A binder at this site on HicA, the toxin of a Dyadobacter toxin-antitoxin pair, has to cover a chemically mixed surface. Strands bearing aromatic side chains lie beside a partly hydrophobic helix and loops carrying both charges, and any polar group buried along the way needs a partner to replace the water it loses. The binder here is a nanobody. Every structure and effect below is a prediction, with no binding measurements behind it.

Target sequence: MKARKSKDIQKALQKQGFESFTEKDHHQLHYLVVDGKKQAIFTYVGKAPLSPELMDTLSGQLQLSEEKMAESFFSGRLNPEKYVGMLREKEIIG

Starting nanobody: QVQLVETGGGLVQAGGSLRLSCVASGGLSDNLFVGWFRQAPGKERDFVAGIALRSSDTYYQDSVKGRFTISRDNAKNTVYLQMNSLKPEDTAVYYCKAQPILSPDNTDNVNVWGRGTLVTVSS

A model of the two together, with the target as the first chain:
């Protein structure tokens, strides 16, 4: 995985339907919302850039097992309907 | 290997209280975020509450805020969910989950669910 800045991670999460709690300056809880319901897909990230290894961990928390899809997710190229569709196909969400 | 076991579920009347425990077999590192989720029959797992163990910052779903409290024990191997003013709508299987806080100094790769504990709230 490519190393990424917190702002780019947060922008990608927002595009894909993640919302965040307004919280402490250091870390934010992000969680997926589908059809107005919070899903069991979440991540707790800070403002520091993430190394390639931490981006792999983050991708795993987001159920992005395929590197090409994960890179498309964080570059802003992944269609949100493809991400949610993948989660439904794998029965990770309903 | 870290394993999580939820305890404290049971049958309780509306307005009552229960305390759930999420007990970790290998202890809970401060590098983890621990969340409580619940799943009613035919529904997906829904977020309830979470705690970032390093900072003790807590997070709550709006429907449980003011009624539920998440906390950690002093021995650092258990996370609690205190549930007060219980309603029939709170009936579900409750799961805890642990996963890493993403920060540059964290190398923890724990990513585990517990097996769940049933909470039934009767009217």
């Amino acid at each position: 995985m490519k190393a990424r800045k917190s702002k780019d991670i947060q922008k990608a999460l927002q595009k894909q339907g993640f919302e965040s709690f307004t919280e402490k300056d250091h870390h934010q809880l992000h969680y997926l919302v589908v059809d107005g319901k919070k899903q069991a897909i979440f991540t707790y990230v800070g403002k520091a850039p993430l190394s390639p290894e931490l981006m792999d961990t983050l991708s795993g928390q987001l159920q992005l097992s395929e590197e090409k899809m994960a890179e498309s997710f964080f570059s802003g190229r992944l269609n949100p309907e493809k991400y949610v569709g993948m989660l439904r196909e794998k029965e990770i969400i309903g | 290997q870290v394993q999580l076991v939820e305890t404290g579920g049971g049958l309780v009347q509306a307005g009552g209280s229960l305390r759930l425990s999420c007990v970790a077999s290998g202890g809970l590192s401060d590098n983890l975020f621990v969340g409580w989720f619940r799943q009613a029959p035919g529904k997906e797992r829904d977020f309830v509450a979470g705690i970032a163990l390093r900072s003790s910052d807590t997070y709550y779903q709006d429907s449980v805020k003011g009624r539920f409290t998440i906390s950690r024990d002093n021995a650092k191997n258990t996370v609690y969910l205190q549930m007060n003013s219980l309603k029939p709508e709170d009936t579900a299987v409750y799961y805890c989950k642990a996963q890493p806080i993403l920060s540059p100094d964290n190398t923890d790769n724990v990513n585990v669910w517990g097996r769940g504990t049933l909470v039934t709230v009767s009217s």

Residues are numbered sequentially along each chain, not by an antibody scheme. All substitutions are in the binder, and each mutant is built on and compared with the running best, initially the starting nanobody.

## Mutant 1: positions 33 and 102

F to L at position 33 is paired with L to F at position 102. In CDR1, F33 packs against target L29, F42 and Y44. In CDR3, L102 forms a backbone hydrogen bond with target Y44 and nestles among target V45, L50, T57, L58 and Q61.

The mutant is predicted to bind much worse. It has no reliable pose, so neither new contacts nor individual blame can be assigned.

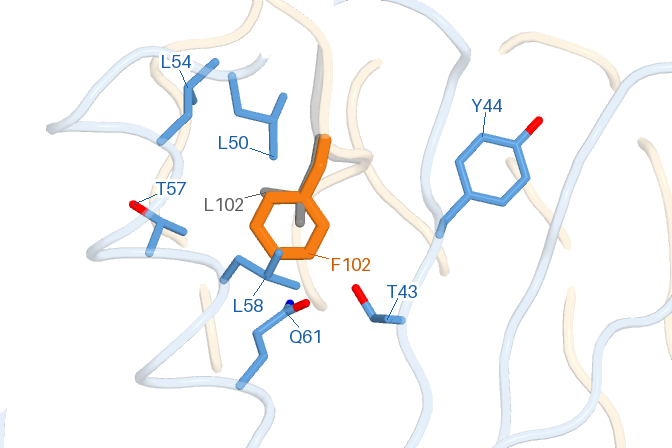
L to F at position 102 near target Y44, L50 and L58, with the old side chain gray, the new one orange and target residues blue. The close-ups each come from a single predicted structure, whose polar contacts are dashed; only those that persist from model to model count as bonds in the text.

## Mutant 2: positions 33 and 101

The substitutions are F to V at position 33 and I to W at position 101. F33 covers target L29, F42 and Y44, while I101 in CDR3 lies against target H27 and Y44.

Together they are predicted to diminish binding. W101 keeps both neighbors, but V33 no longer reaches target L29, and binder F47 loses target F21 and L29. Thinner hydrophobic packing may outweigh a new salt bridge from binder D46 to target K37.

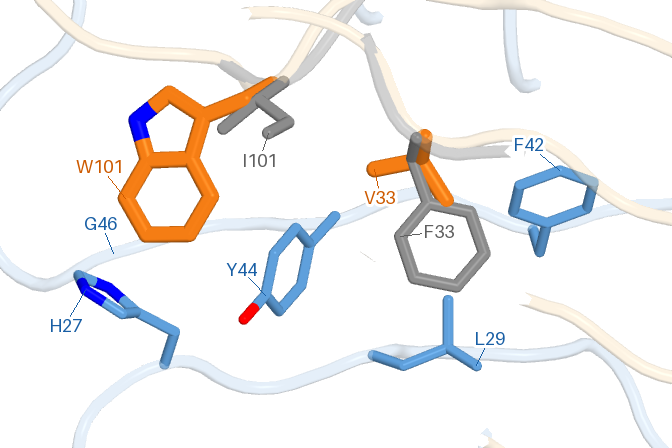
F to V at position 33 and I to W at position 101, with target H27, L29, F42 and Y44.

## Mutant 3: position 103

S to G at position 103 removes a CDR3 side chain that only grazes target H27 and L54.

Binding is predicted to be worse. G103 brushes target L50 and L54, which explains little. Glycine may loosen the loop next to binder L102.

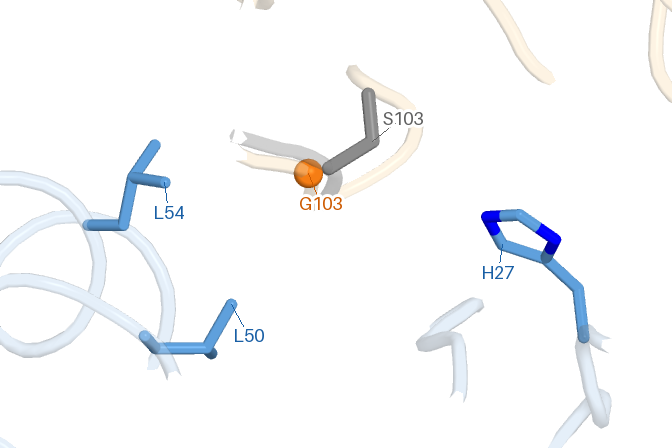
S to G at position 103, with target H27, L50 and L54.

## Mutant 4: position 57

D to E at position 57 lengthens a CDR2 side chain that makes only slight contact with target Y44.

This is predicted to improve binding, and the mutant becomes the running best. E57 packs against target K24 and forms a salt bridge with it, although binder Q61 loses its hydrogen bond to target K38. The extra methylene probably brings the carboxylate within reach of K24.

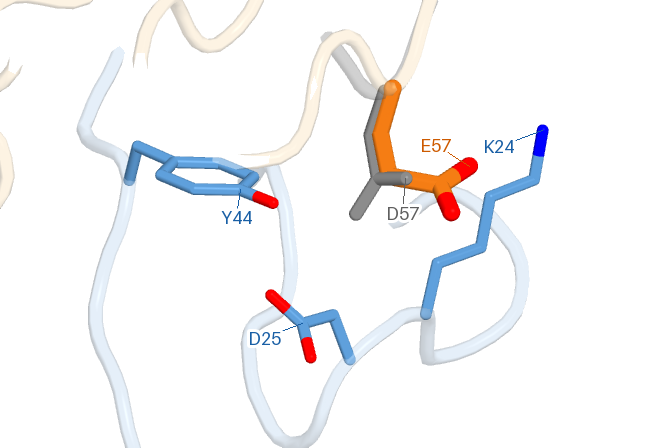
D to E at position 57, with target K24, D25 and Y44.

## Mutant 5: position 99

Q to L at position 99 replaces a CDR3 amide that packs against target F42 and Q61 and hydrogen-bonds to both, in the case of F42 through the backbone.

The substitution is predicted to impair binding. L99 keeps the packing but cannot make either bond, which probably leaves polar target groups unsatisfied in this pose.

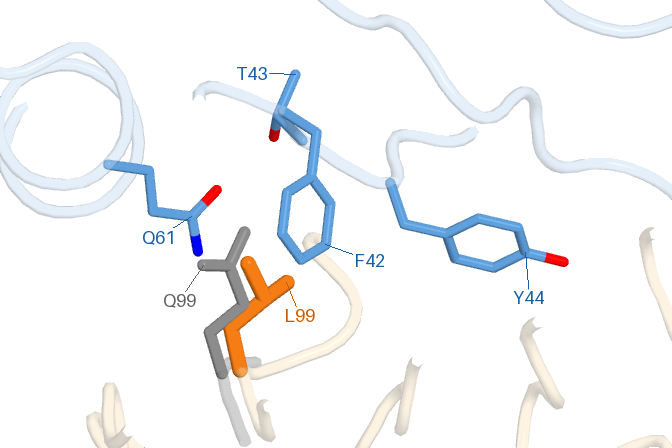
Q to L at position 99, with target F42, T43, Y44 and Q61.

## Mutant 6: position 104

P to A at position 104 removes a CDR3 ring that rests on target A48.

The alanine version is predicted to bind worse. A104 merely skims target A48 and L54, so the cost may come from lost packing as well as a more flexible backbone.

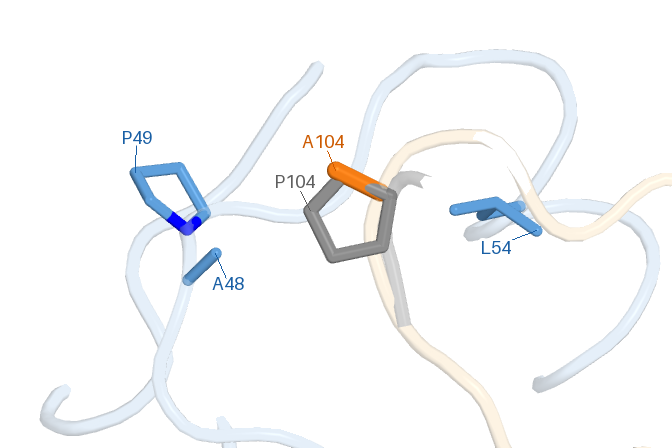
P to A at position 104, with target A48, P49 and L54.

## Mutant 7: position 33

F to L at position 33 now appears alone, replacing the ring that lies over target L29, F42 and Y44.

It is predicted to diminish binding. L33 touches the same residues, but contacts elsewhere rearrange: binder D46 gains its salt bridge to target K37, while binder F47 loses target F21 and binder E44 loses its hydrogen bond to target Q39. A flat ring probably fills this aromatic patch better than a smaller, branched chain.

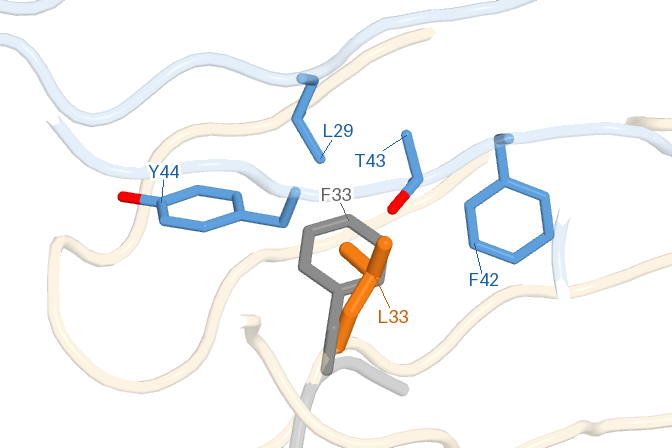
F to L at position 33, with target L29, F42 and Y44.

## Mutant 8: positions 55 and 59

CDR2 receives S to P at position 55 and Y to W at position 59. S55 lightly touches target D25 and Y44. Y59 packs against target F21, K24, L29 and Y44 and hydrogen-bonds to Y44.

The pair is predicted to impair binding. P55 picks up target H27, while W59 loses the K24 contact and the hydrogen bond, which binder E57 takes over. The indole may be too bulky, or proline may strain the loop; the two cannot be separated.

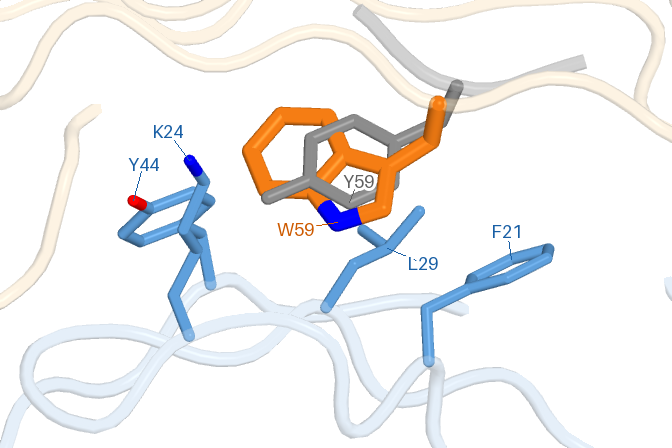
Y to W at position 59, with target F21, K24, L29 and Y44.

## Mutant 9: positions 102 and 106

L to I at position 102 comes with N to D at position 106, both in CDR3. L102 pairs with the backbone of target Y44 and sits among target V45, L50, T57, L58 and Q61. N106 just reaches target L54.

Worse binding is predicted. I102 keeps those contacts and adds a backbone bond to target G46, while D106 has no lasting contact. The contacts do not explain the decline, though isoleucine's shape or the added charge could contribute.

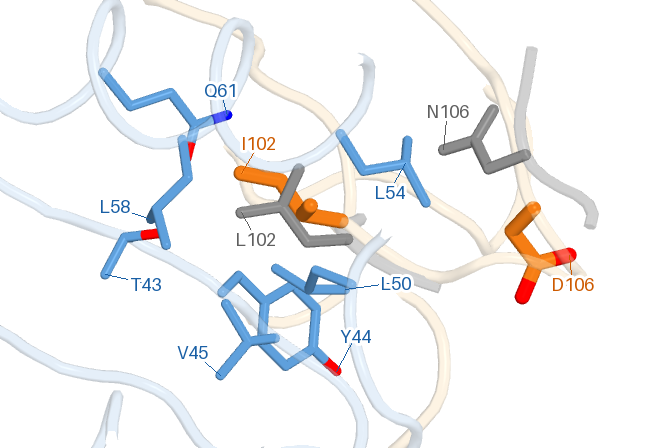
L to I at position 102 and N to D at position 106, with target Y44, L50, L54 and L58.

## Mutant 10: positions 33 and 101

F to V at position 33 and I to W at position 101 return, now alongside binder E57. F33 covers target L29, F42 and Y44, and I101 touches Y44.

Here they are predicted to diminish binding sharply. V33 retains only target Y44, and W101 trades Y44 for target H27. Shrinking position 33 again seems to uncover the hydrophobic patch, though tryptophan may share the responsibility.

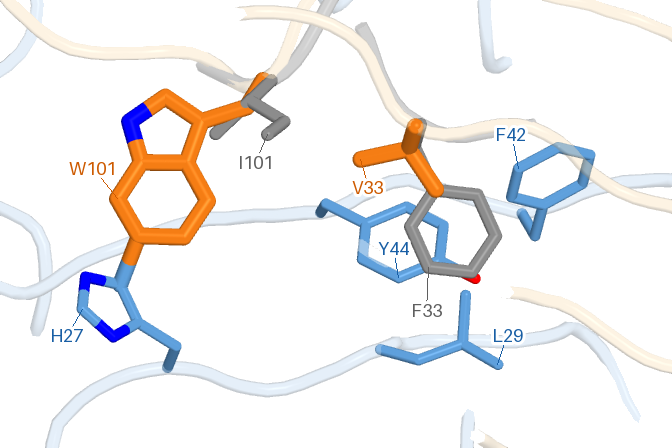
F to V at position 33 and I to W at position 101, with target H27, L29, F42 and Y44.

## Mutant 11: position 102

L to F at position 102 is made by itself. The leucine bonds to the backbone of target Y44 and occupies the pocket of target V45, L50, T57, L58 and Q61.

This one substitution is predicted to impair binding severely, leaving no trustworthy pose. The pocket probably cannot accept a rigid ring, which could also account for mutant 1.

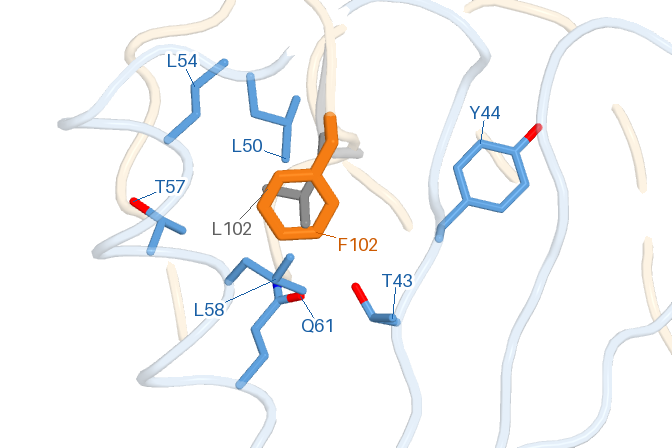
L to F at position 102, with target Y44, L50, T57, L58 and Q61.

## Mutant 12: positions 99 and 100

Q to L at position 99 is combined with P to R at position 100. Q99 packs against and hydrogen-bonds to target F42 and Q61. P100 rests on target T57, and its backbone bonds to target Q61.

The combination is predicted to boost binding greatly and becomes the running best. The pose shifts: L99 lies along target F42, T43 and Y44, while R100 hardly touches Y44. Framework residue E44 gives up its bond to target Q39 and packs against target I92, I93 and G94.

Since L99 alone is unfavorable, the gain needs the substitution at position 100, which is never tried alone. Removing proline may let the loop settle where leucine fits the strand.

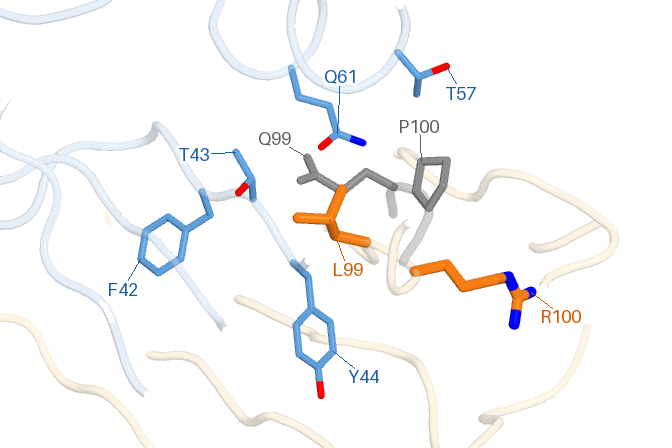
Q to L at position 99 and P to R at position 100, with target F42, T43, Y44, T57 and Q61.

## Mutant 13: position 32

L to Y at position 32 alters a CDR1 residue in glancing contact with target Y44.

Predicted binding is essentially unchanged, and the running best stays. Y32 is equally peripheral, so its ring apparently finds little to cover.

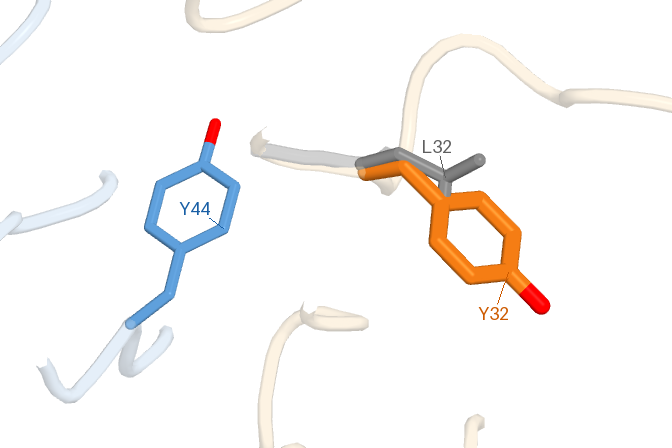
L to Y at position 32, with target Y44.

## Mutant 14: positions 32 and 102

L to F at position 32 accompanies L to R at position 102. L32 grazes target Y44. L102 now makes backbone bonds with target Y44 and G46 and packs against target L50, T57 and L58.

The result is predicted to bind far worse, with no dependable pose. Because position 32 tolerates tyrosine, the likelier cause is arginine's charge in a largely hydrophobic pocket.

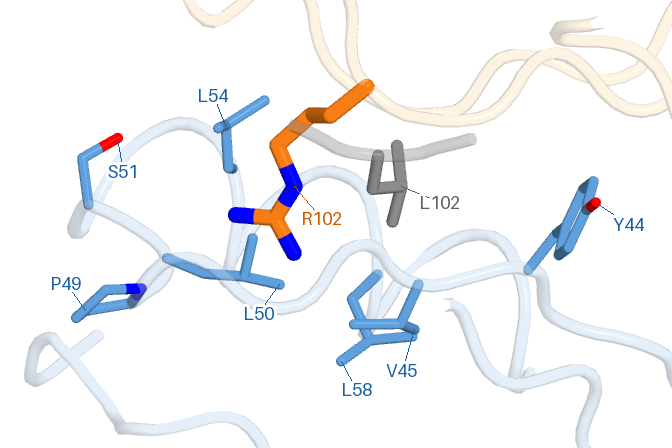
L to R at position 102, laid onto the earlier design's pose, with target Y44, V45, L50 and L58.

## Mutant 15: position 57

E to Y at position 57 replaces a glutamate that, in the shifted pose, packs against target F21.

Binding is predicted to stay about level, so E57 is kept. Y57 touches target F21 and E23, and binder I101 gains target G46. With the K24 salt bridge already gone, the charge here seems to matter little.

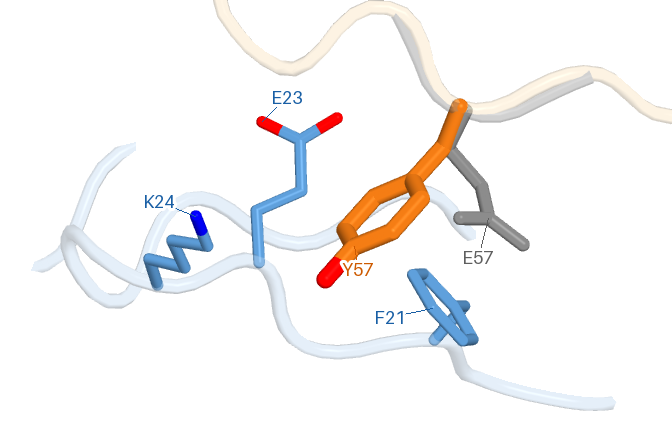
E to Y at position 57, with target F21, E23 and K24.

## Mutant 16: position 59

Y to F at position 59 removes the hydroxyl from a ring that now packs against target F21, L29 and Y31.

The mutant is predicted to bind better and becomes the running best. F59 keeps the same neighbors. The hydroxyl no longer bonds to target Y44 in this pose, so removing it probably avoids the cost of burying an unpaired polar group.

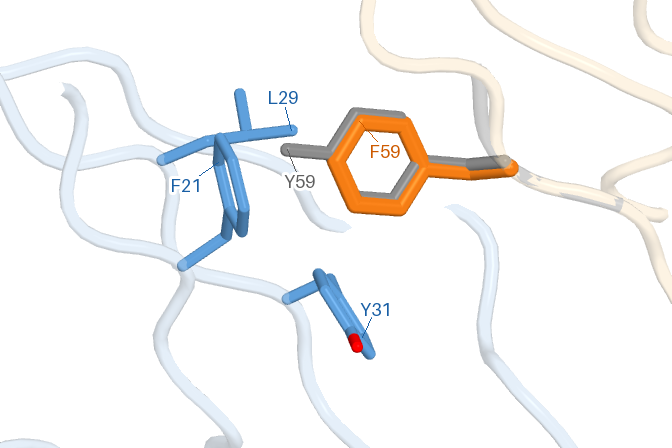
Y to F at position 59, with target F21, L29 and Y31.

## What the target wants

The best design overall carries D to E at position 57, Y to F at position 59, Q to L at position 99 and P to R at position 100. Its modelled interface is confident, and it is predicted to bind far better than the starting nanobody.

Final nanobody: QVQLVETGGGLVQAGGSLRLSCVASGGLSDNLFVGWFRQAPGKERDFVAGIALRSSETFYQDSVKGRFTISRDNAKNTVYLQMNSLKPEDTAVYYCKALRILSPDNTDNVNVWGRGTLVTVSS

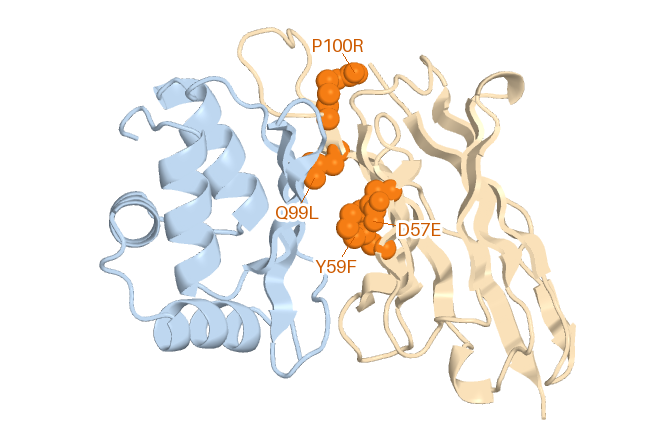
The whole final complex, with the target pale blue, the binder pale orange and side chains that differ from the start as orange spheres.

The predictions favor hydrophobic cover for the target's strands: phenylalanine at binder position 33 over target L29, F42 and Y44, and at position 59 over target F21, L29 and Y31. Binder F37 and F47 extend that cover. In CDR3, they favor L102, with its backbone paired to target Y44 and G46 and its side chain against target L50, T57 and L58, while binder S103 and P104 are worth keeping. Leucine at position 99 is favored only together with R100.

At the rim, binder D46 and R54 form modelled salt bridges with target K37 and D25, though neither position is varied. Position 32 accepts leucine or tyrosine, and position 57, in the final pose, glutamate or tyrosine. The predictions argue against smaller side chains at position 33, glycine at 103, alanine at 104 and, above all, a ring or probably a charge at 102.